Mutating a nanobody against nucleoid-associated protein KY440_08315

The starting design is a nanobody that sits across a strand and neighbouring helices of its target, the nucleoid-associated protein KY440_08315 from Actinomycetota. All structures and binding changes described here are computed predictions, unconfirmed by measurement.

Target sequence: MQQLMKQAQKMQQQLAQAQEQLAATEVSGTAGGGLVTATVTGSGEVLAVKIDPKAVDPDDVESLEDLVVAAIRDAASNAQELQQTTMGPLAGGLGGLGLPGM

Starting nanobody: DVQLVESGGGLVHPGGSLRLSCAASGRTASLLVMGWFRQAPGKDREFVAAINLDDGSTYYADSVQGRFTISRDNDKNSVYLQMNSLKPEDTAVYYCAAAVHTLDLFGPEYYKYWGRGTQVTVSS

Predicted complex (target, then binder):
Amino acid sequence: MQQLMKQAQKMQQQLAQAQEQLAATEVSGTAGGGLVTATVTGSGEVLAVKIDPKAVDPDDVESLEDLVVAAIRDAASNAQELQQTTMGPLAGGLGGLGLPGM
Amino acid sequence: DVQLVESGGGLVHPGGSLRLSCAASGRTASLLVMGWFRQAPGKDREFVAAINLDDGSTYYADSVQGRFTISRDNDKNSVYLQMNSLKPEDTAVYYCAAAVHTLDLFGPEYYKYWGRGTQVTVSS
């Protein structure tokens, strides 16, 4: 009982540390061959969007909106991959129910 | 997607210097980190140096601290590794690597893009 409680506390500490690392980490994504770049945290919070002026056409704002969404989704996908890399070993340690990496 | 090409490897005497270059091409706008790893025969790939492309922060393995310097060109997707005071123990294939995130710059599993490598041999 005491050894099982100690192991659970260690896993909780490791999980919290991994989540803090992810929240402090920047992850990038891009769309349009680099015309729009988005930055999110490893936890998925959007931090910034950078738009190359070449992507701006006042007569076609809809295309820019699509590029911004695509860049943010790309960054979010990269953040999810990072989460799997970071959290995968911890999930495996919780009884082997987690799928390693994806 | 992103292609990395290393150059500048070669044969040098102990105490000598070499400068490695890595040029990134393709969809490089999302790169946040570039760095160098090396692999000696029969050993695992090990971290050498990395640079955060956004803020310019640099990181080094203890074994090369003070002897190697990583840098980048302004407005170019190239990084360099100046290697001074080379030792036989520095003999390895040196690989350029890049990532779209800044977590754990020391682990090779955190880098998405890799070059083909360039041989560095330090020998009498």
């Amino acid at each position: 009982m005491q050894q099982l409680m100690k192991q659970a506390q260690k896993m909780q500490q490791q999980l919290a540390q991994a989540q803090e690392q992810l929240a402090a980490t920047e992850v990038s994504g891009t769309a349009g061959g680099g015309l729009v770049t988005a930055t999110v945290t490893g936890s998925g919070e959007v931090l910034a969007v950078k738009i190359d002026p070449k992507a701006v056409d006042p007569d076609d704002v809809e295309s820019l909106e699509d590029l911004v969404v695509a860049a943010i989704r790309d960054a979010a996908s990269n953040a999810q991959e990072l989460q799997q890399t970071t959290m995968g070993p911890l999930a495996g340690g919780l009884g082997g129910l987690g799928l390693p990496g994806m | 997607d992103v292609q990395l090409v290393e150059s500048g490897g070669g044969l040098v005497h102990p105490g000598g210097s070499l400068r490695l270059s890595c040029a990134a091409s393709g969809r490089t706008a999302s790169l946040l980190v570039m760095g160098w790893f090396r692999q000696a025969p029969g050993k695992d790939r090990e971290f050498v140096a990395a640079i955060n492309l956004d803020d310019g922060s640099t990181y080094y393995a203890d074994s090369v601290q003070g002897r190697f310097t990583i840098s980048r060109d302004n407005d170019k997707n190239s990084v360099y590794l100046q290697m001074n005071s080379l030792k036989p123990e520095d003999t390895a294939v040196y690989y350029c690597a890049a990532a779209v995130h800044t977590l754990d710059l020391f682990g090779p599993e955190y880098y998405k893009y890799w070059g083909r490598g360039t041989q560095v041999t330090v020998s009498s």

Residues are numbered sequentially along each chain, not by an antibody scheme. In the binder's CDR3 loop, Val100 and Thr102 form backbone-to-backbone hydrogen bonds with the target strand, at Ser28 and Glu26 respectively. Binder His101, Leu103 and Tyr110 gather around Leu82 on a target helix. From CDR1, Ser30 and Leu32 lie along the strand, while Asp54 of CDR2 sits near target Glu26. Each mutant is made from, and compared with, the best design so far, called the template.

What does Tyr110→Val in CDR3 do?

Result: It is predicted to be damaging, and the template stays. Tyr110 rests against target Leu82 and Thr85, and the short valine probably cannot cover that helix surface, though the mutant has no reliable pose to confirm this.

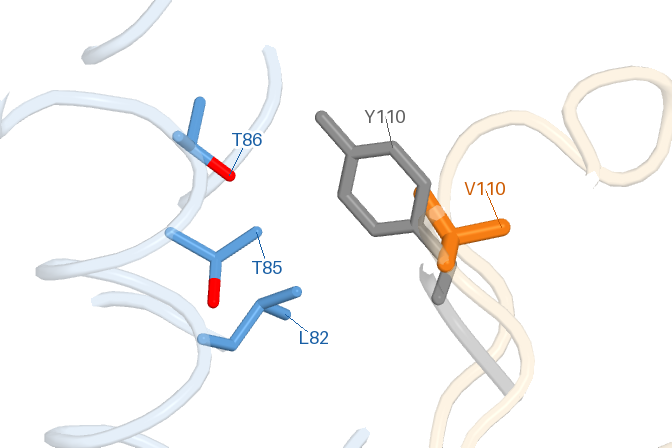
Tyr110→Val beside target Leu82, Thr85 and Thr86, with the old side chain gray, the new one orange and target residues blue. The close-ups each come from a single predicted structure, whose polar contacts are dashed; a bond that most other predictions lack is treated as absent in the text.

How does Ser30→Tyr in CDR1 fare with Leu103→Ser in CDR3?

Result: The pair is predicted to be severely damaging and is dropped. Ser30 lies close against target residues 28 to 30, and Leu103 nestles among target Gln21, Thr25, Leu82 and Thr86. The mutant cannot be placed with confidence. Crowding at the strand, lost hydrophobic packing, or both could be responsible.

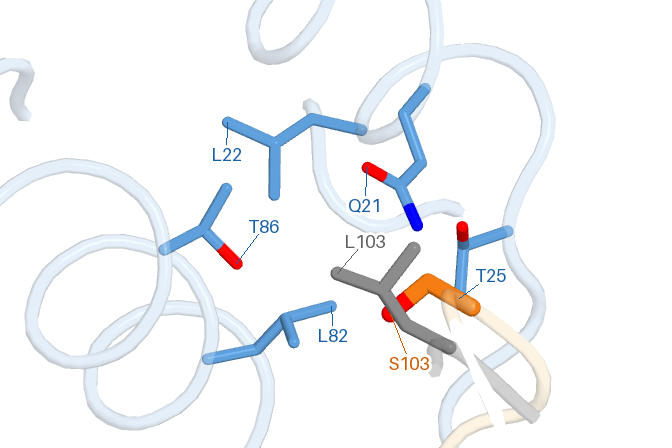
Leu103→Ser with target Gln21, Leu22, Thr25, Leu82 and Thr86.

What happens with Leu103→Tyr alone?

Result: This is predicted to be tolerated, with binding about the same, so the template keeps leucine. Tyrosine holds the same target neighbours and also reaches target Leu22. The site appears to have room for a ring, although the added contact brings no clear gain.

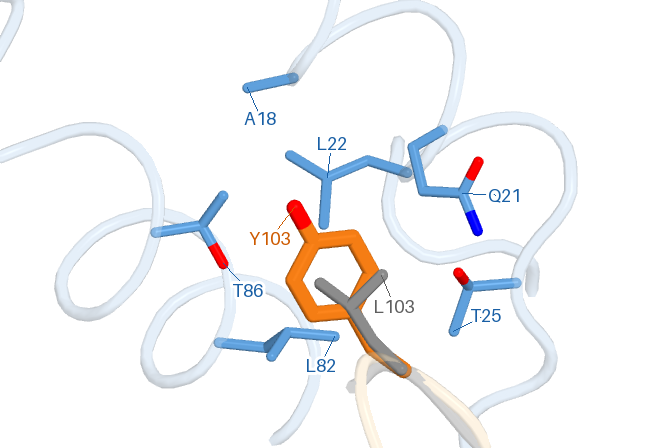
Leu103→Tyr among target Ala18, Gln21, Leu22, Thr25, Leu82 and Thr86.

What is the effect of Val100→Asp in CDR3?

Result: A strongly damaging effect is predicted, and valine stays. Val100 pairs its backbone with target Ser28 and leans on target Asn78, whereas the mutant finds no dependable pose. A carboxylate here would probably have to shed water without gaining a positive partner.

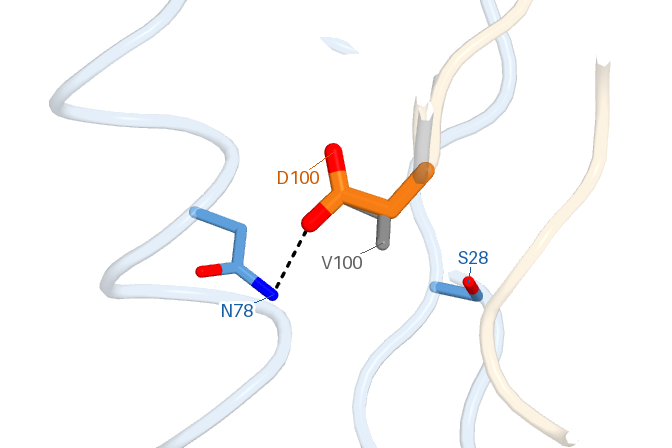
Val100→Asp with target Ser28 and Asn78.

How do Ala29→Gly and Ser30→Pro, both in CDR1, affect the design?

Result: Together they are predicted to be damaging, and neither is kept. Ala29 only grazes the target, but the Ser30 backbone hydrogen-bonds to target Ser28. Glycine loosens a backbone, while proline restricts it and lacks an amide hydrogen, so either might disturb the loop. The mutant's placement is uncertain.

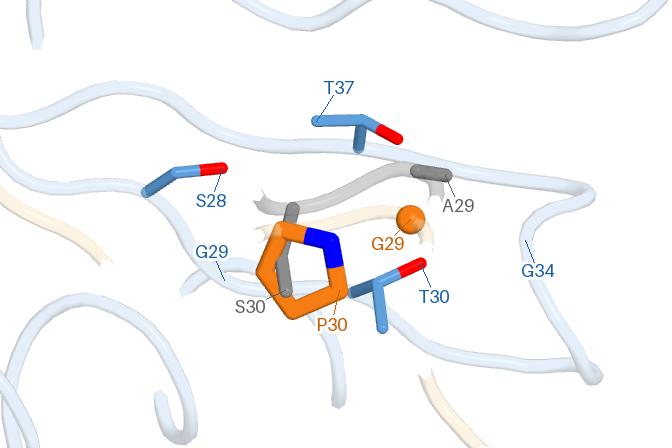
Ala29→Gly and Ser30→Pro near target Ser28, Gly29, Thr30, Gly34 and Thr37.

What follows from Ser30→Leu in CDR1 plus Thr102→Pro in CDR3?

Result: This mutant is predicted to be severely damaging and is set aside. Thr102 hydrogen-bonds to the backbone of target Glu26 through both its main chain and its hydroxyl. Proline can donate no hydrogen bond, which may explain why no convincing pose emerges, but Leu30 could contribute too.

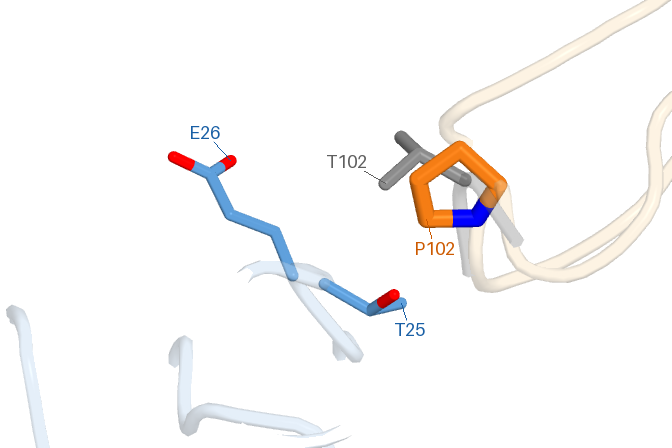
Thr102→Pro, laid onto the earlier design's pose, beside target Thr25 and Glu26.

How does Leu103→Trp compare with the template?

Result: Tryptophan is predicted to be highly damaging, so leucine remains. No reliable arrangement replaces the leucine's packing between the target helices. Since tyrosine fits, the likely obstacle is the size and shape of the fused double ring.

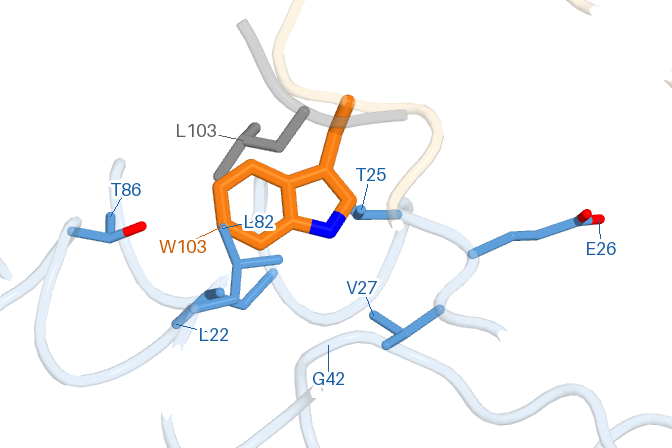
Leu103→Trp, laid onto the earlier design's pose, near target Leu22, Thr25, Val27, Leu82 and Thr86.

What do Asp54→Arg in CDR2 and Leu103→Tyr in CDR3 do together?

Result: They are predicted to be advantageous, and this mutant becomes the template. Asp54 puts a negative charge near target Glu26, whereas arginine forms a salt bridge with it and a hydrogen bond to target Thr39. Tyr103 again adds contact with target Leu22. Because that mutation alone makes little difference, the gain probably comes from turning repulsion into attraction.

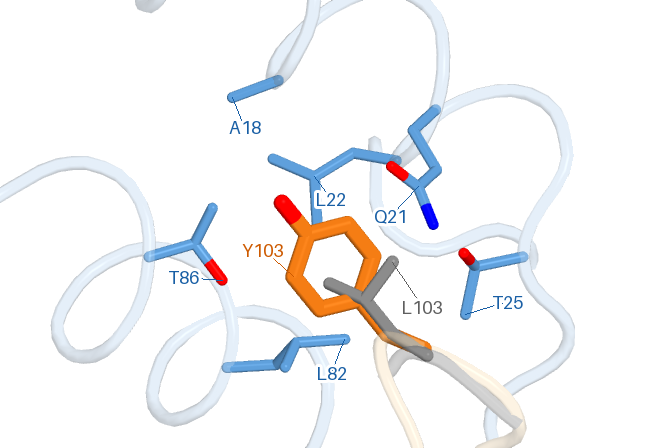
Leu103→Tyr with target Ala18, Gln21, Leu22, Thr25, Leu82 and Thr86.

What about Ser30→Gln in CDR1 with His101→Lys in CDR3?

Result: The combination is predicted to be severely damaging and is discarded. In the template, Ser30 bonds to target Ser28 and His101 lies against target Val27 and Leu82. The mutant has no trustworthy pose. A charged lysine may suit that nonpolar patch poorly, though its effect cannot be separated from the glutamine's.

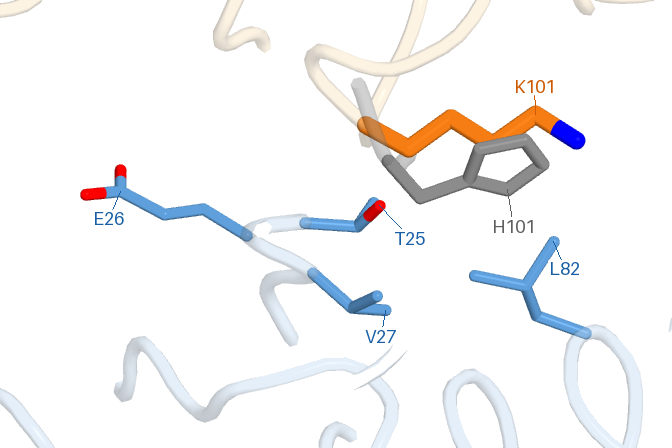
His101→Lys with target Thr25, Glu26, Val27 and Leu82.

How does the template respond to Ser30→Glu and Thr102→Arg?

Result: These are predicted to be strongly damaging, and the template is unchanged. Both original residues hydrogen-bond to the target strand, and without them the binder's position is unresolved. Arginine lacks the threonine hydroxyl that reaches the backbone of target Glu26, and glutamate brings bulk and charge close to the strand. Either could matter.

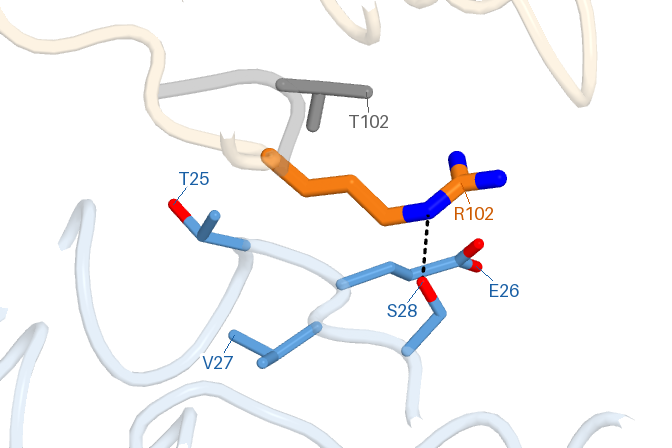
Thr102→Arg alongside target Thr25, Glu26, Val27 and Ser28.

What comes of Val100→Phe with Thr102→Trp, both in CDR3?

Result: The prediction is that they are highly damaging, so neither is adopted. These positions pair with the backbone of target Ser28 and Glu26. Large rings may keep the two main chains apart, although the mutant gives no firm pose in which to check.

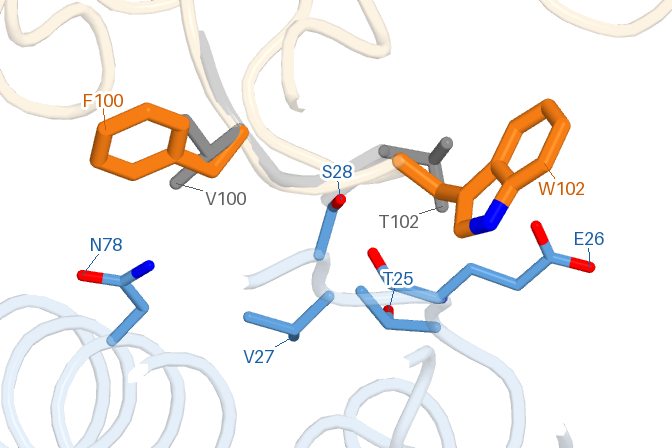
Val100→Phe and Thr102→Trp, laid onto the earlier design's pose, near target Glu26, Val27, Ser28 and Asn78.

How do Ser30→Gly in CDR1 and Asn52→Arg in CDR2 fare?

Result: The pair is predicted to be advantageous, and both enter the template. Gly30 keeps the backbone hydrogen bond to target Ser28, and binder Val100 gains a further bond to that serine. Position 52 makes no lasting target contact before or after. A closer fit along the strand is plausible, but neither mutation can be credited alone.

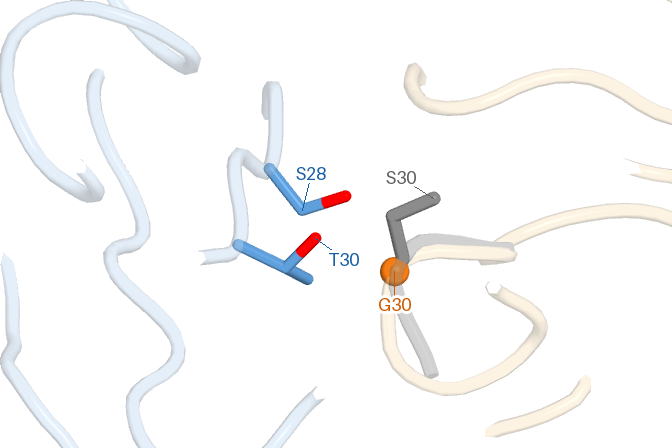
Ser30→Gly next to target Ser28 and Thr30.

What happens when His101→Tyr accompanies Tyr103→Leu in CDR3?

Result: This is predicted to be severely damaging, and the template stands. Tyr101 retains contact with target Val27 and Leu82, reaches target Asn78 and hydrogen-bonds to target Glu81. However, Leu103 loses target Leu22 and Thr86, and binder Val100 loses its extra bond to target Ser28. The larger ring at 101 may shift the loop, so new contacts at one position need not mean a better interface.

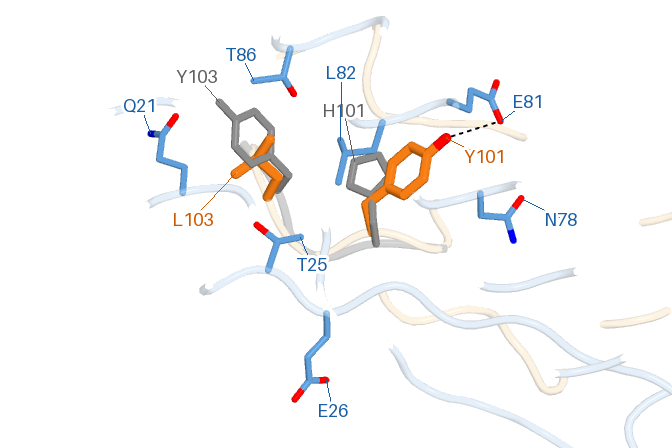
His101→Tyr and Tyr103→Leu with target Gln21, Thr25, Asn78, Glu81, Leu82 and Thr86.

What is the effect of Arg54→Asp together with Tyr103→Leu?

Result: Restoring these starting residues is predicted to be damaging, so Arg54 and Tyr103 stay. The salt bridge to target Glu26 and the bond to target Thr39 disappear, and Leu103 touches only target Thr25 and Leu82. This agrees with a useful role for Arg54, though the reduced packing may also count.

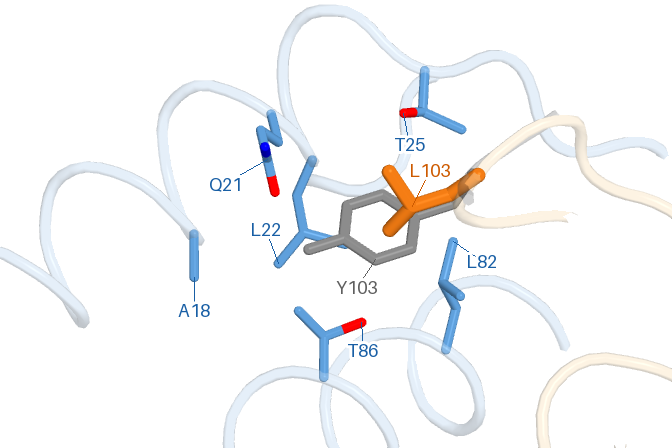
Tyr103→Leu among target Ala18, Gln21, Leu22, Thr25, Leu82 and Thr86.

What does Tyr111→Phe in CDR3 do?

Result: Removing this hydroxyl is predicted to be advantageous, and Phe111 joins the template. Neither ring touches the target consistently. Binder Ala29 now settles against target Gly34, but the contacts do not really explain the gain.

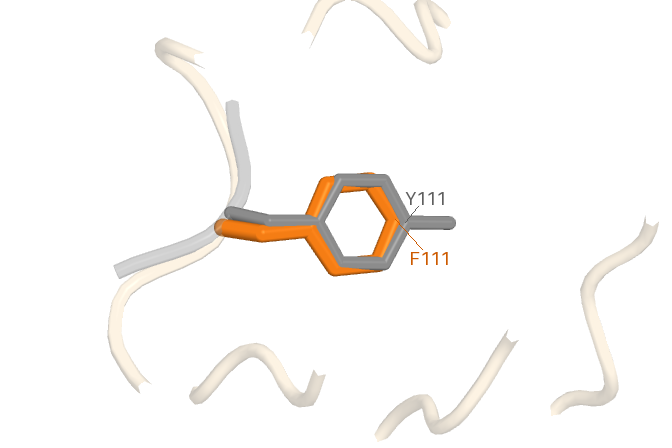
Tyr111→Phe, with no target residue close enough to be drawn.

How does Tyr103→Phe in CDR3 fare?

Result: It is predicted to be tolerated, with no clear change, and the template keeps tyrosine. In this template Tyr103 hydrogen-bonds to target Gln21. Phenylalanine gives up that bond but keeps all the packing, which suggests that the hydroxyl adds little.

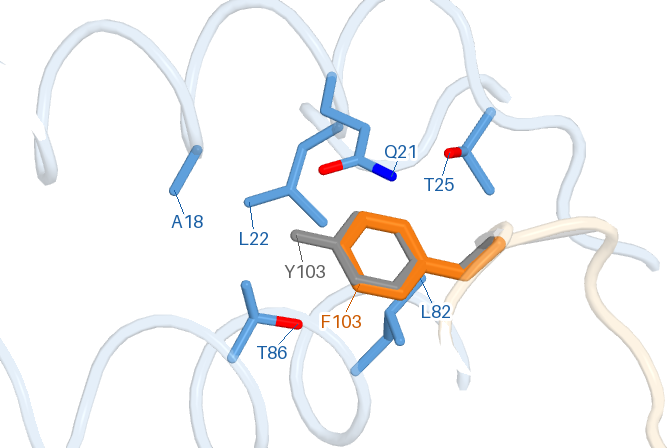
Tyr103→Phe with target Ala18, Gln21, Leu22, Thr25, Leu82 and Thr86.

What follows from Arg54→Thr in CDR2 plus Thr102→Pro in CDR3?

Result: A severely damaging effect is predicted, and both are dropped. Arg54 has no persistent target contact in this template's model, while Thr102 still grips the backbone of target Glu26. The mutant cannot be positioned reliably. Suspicion falls on Pro102, which also appears in an earlier damaging pair, although it is not tested alone.

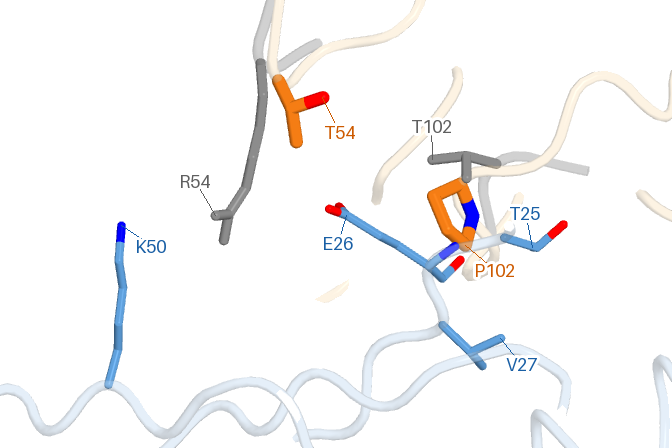
Arg54→Thr and Thr102→Pro, laid onto the earlier design's pose, near target Thr25, Glu26, Val27 and Lys50.

How do Ala99→Arg and Tyr103→Ile, both in CDR3, affect the design?

Result: They are predicted to be advantageous and are carried forward. Position 99 has no stable target contact as either residue, and Ile103 touches only target Gln21 and Leu82. Elsewhere, binder Leu105 comes to rest on target Gln21, and binder Lys112 loses a hydrogen bond to target Asn78. The loop may settle differently, but the contacts neither account for the gain nor show which mutation supplies it.

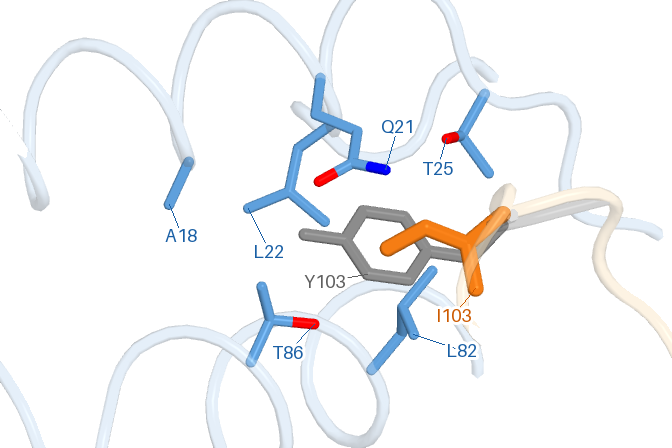
Tyr103→Ile among target Ala18, Gln21, Leu22, Thr25, Leu82 and Thr86.

This mutant is the best design overall and is predicted to bind far better than the start. It carries Ser30→Gly, Asn52→Arg, Asp54→Arg, Ala99→Arg, Leu103→Ile and Tyr111→Phe.

Final nanobody: DVQLVESGGGLVHPGGSLRLSCAASGRTAGLLVMGWFRQAPGKDREFVAAIRLRDGSTYYADSVQGRFTISRDNDKNSVYLQMNSLKPEDTAVYYCAARVHTIDLFGPEYFKYWGRGTQVTVSS

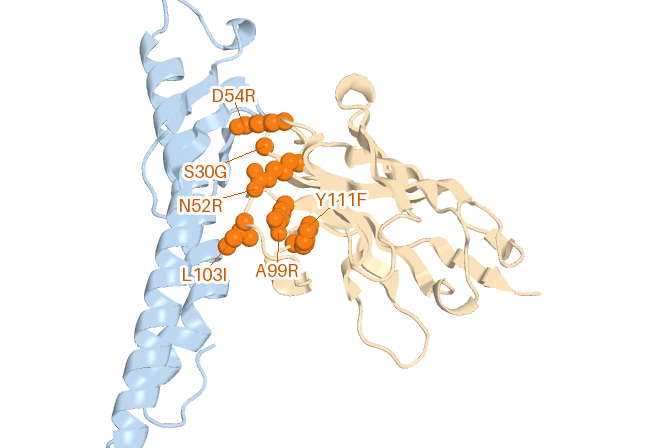
The whole final complex, with the target pale blue, the binder pale orange and side chains that differ from the start as orange spheres.

Against this target, the predictions favor a binder that pairs with the strand at target Glu26 and Ser28 while covering the helix around target Leu82. Along the strand, they favor compact Val100 and Thr102, with Leu32 packed alongside and a very small residue at binder position 30. Around the helix, they favor keeping His101 and Tyr110. Position 103 accepts an aliphatic side chain or a single ring: leucine, isoleucine, phenylalanine or tyrosine. Near target Glu26, arginine is preferred to aspartate at binder position 54, although its salt bridge is not present in every model. Phe111 helps without steady target contact, while Arg52 and Arg99 are supported only as members of pairs.

The predictions argue directly against aspartate at binder position 100, tryptophan at 103 and valine at 110. Less certainly, because the mutations come in pairs, they disfavor larger residues at 30, phenylalanine at 100, lysine or tyrosine at 101, proline or bulky residues at 102, and serine at 103.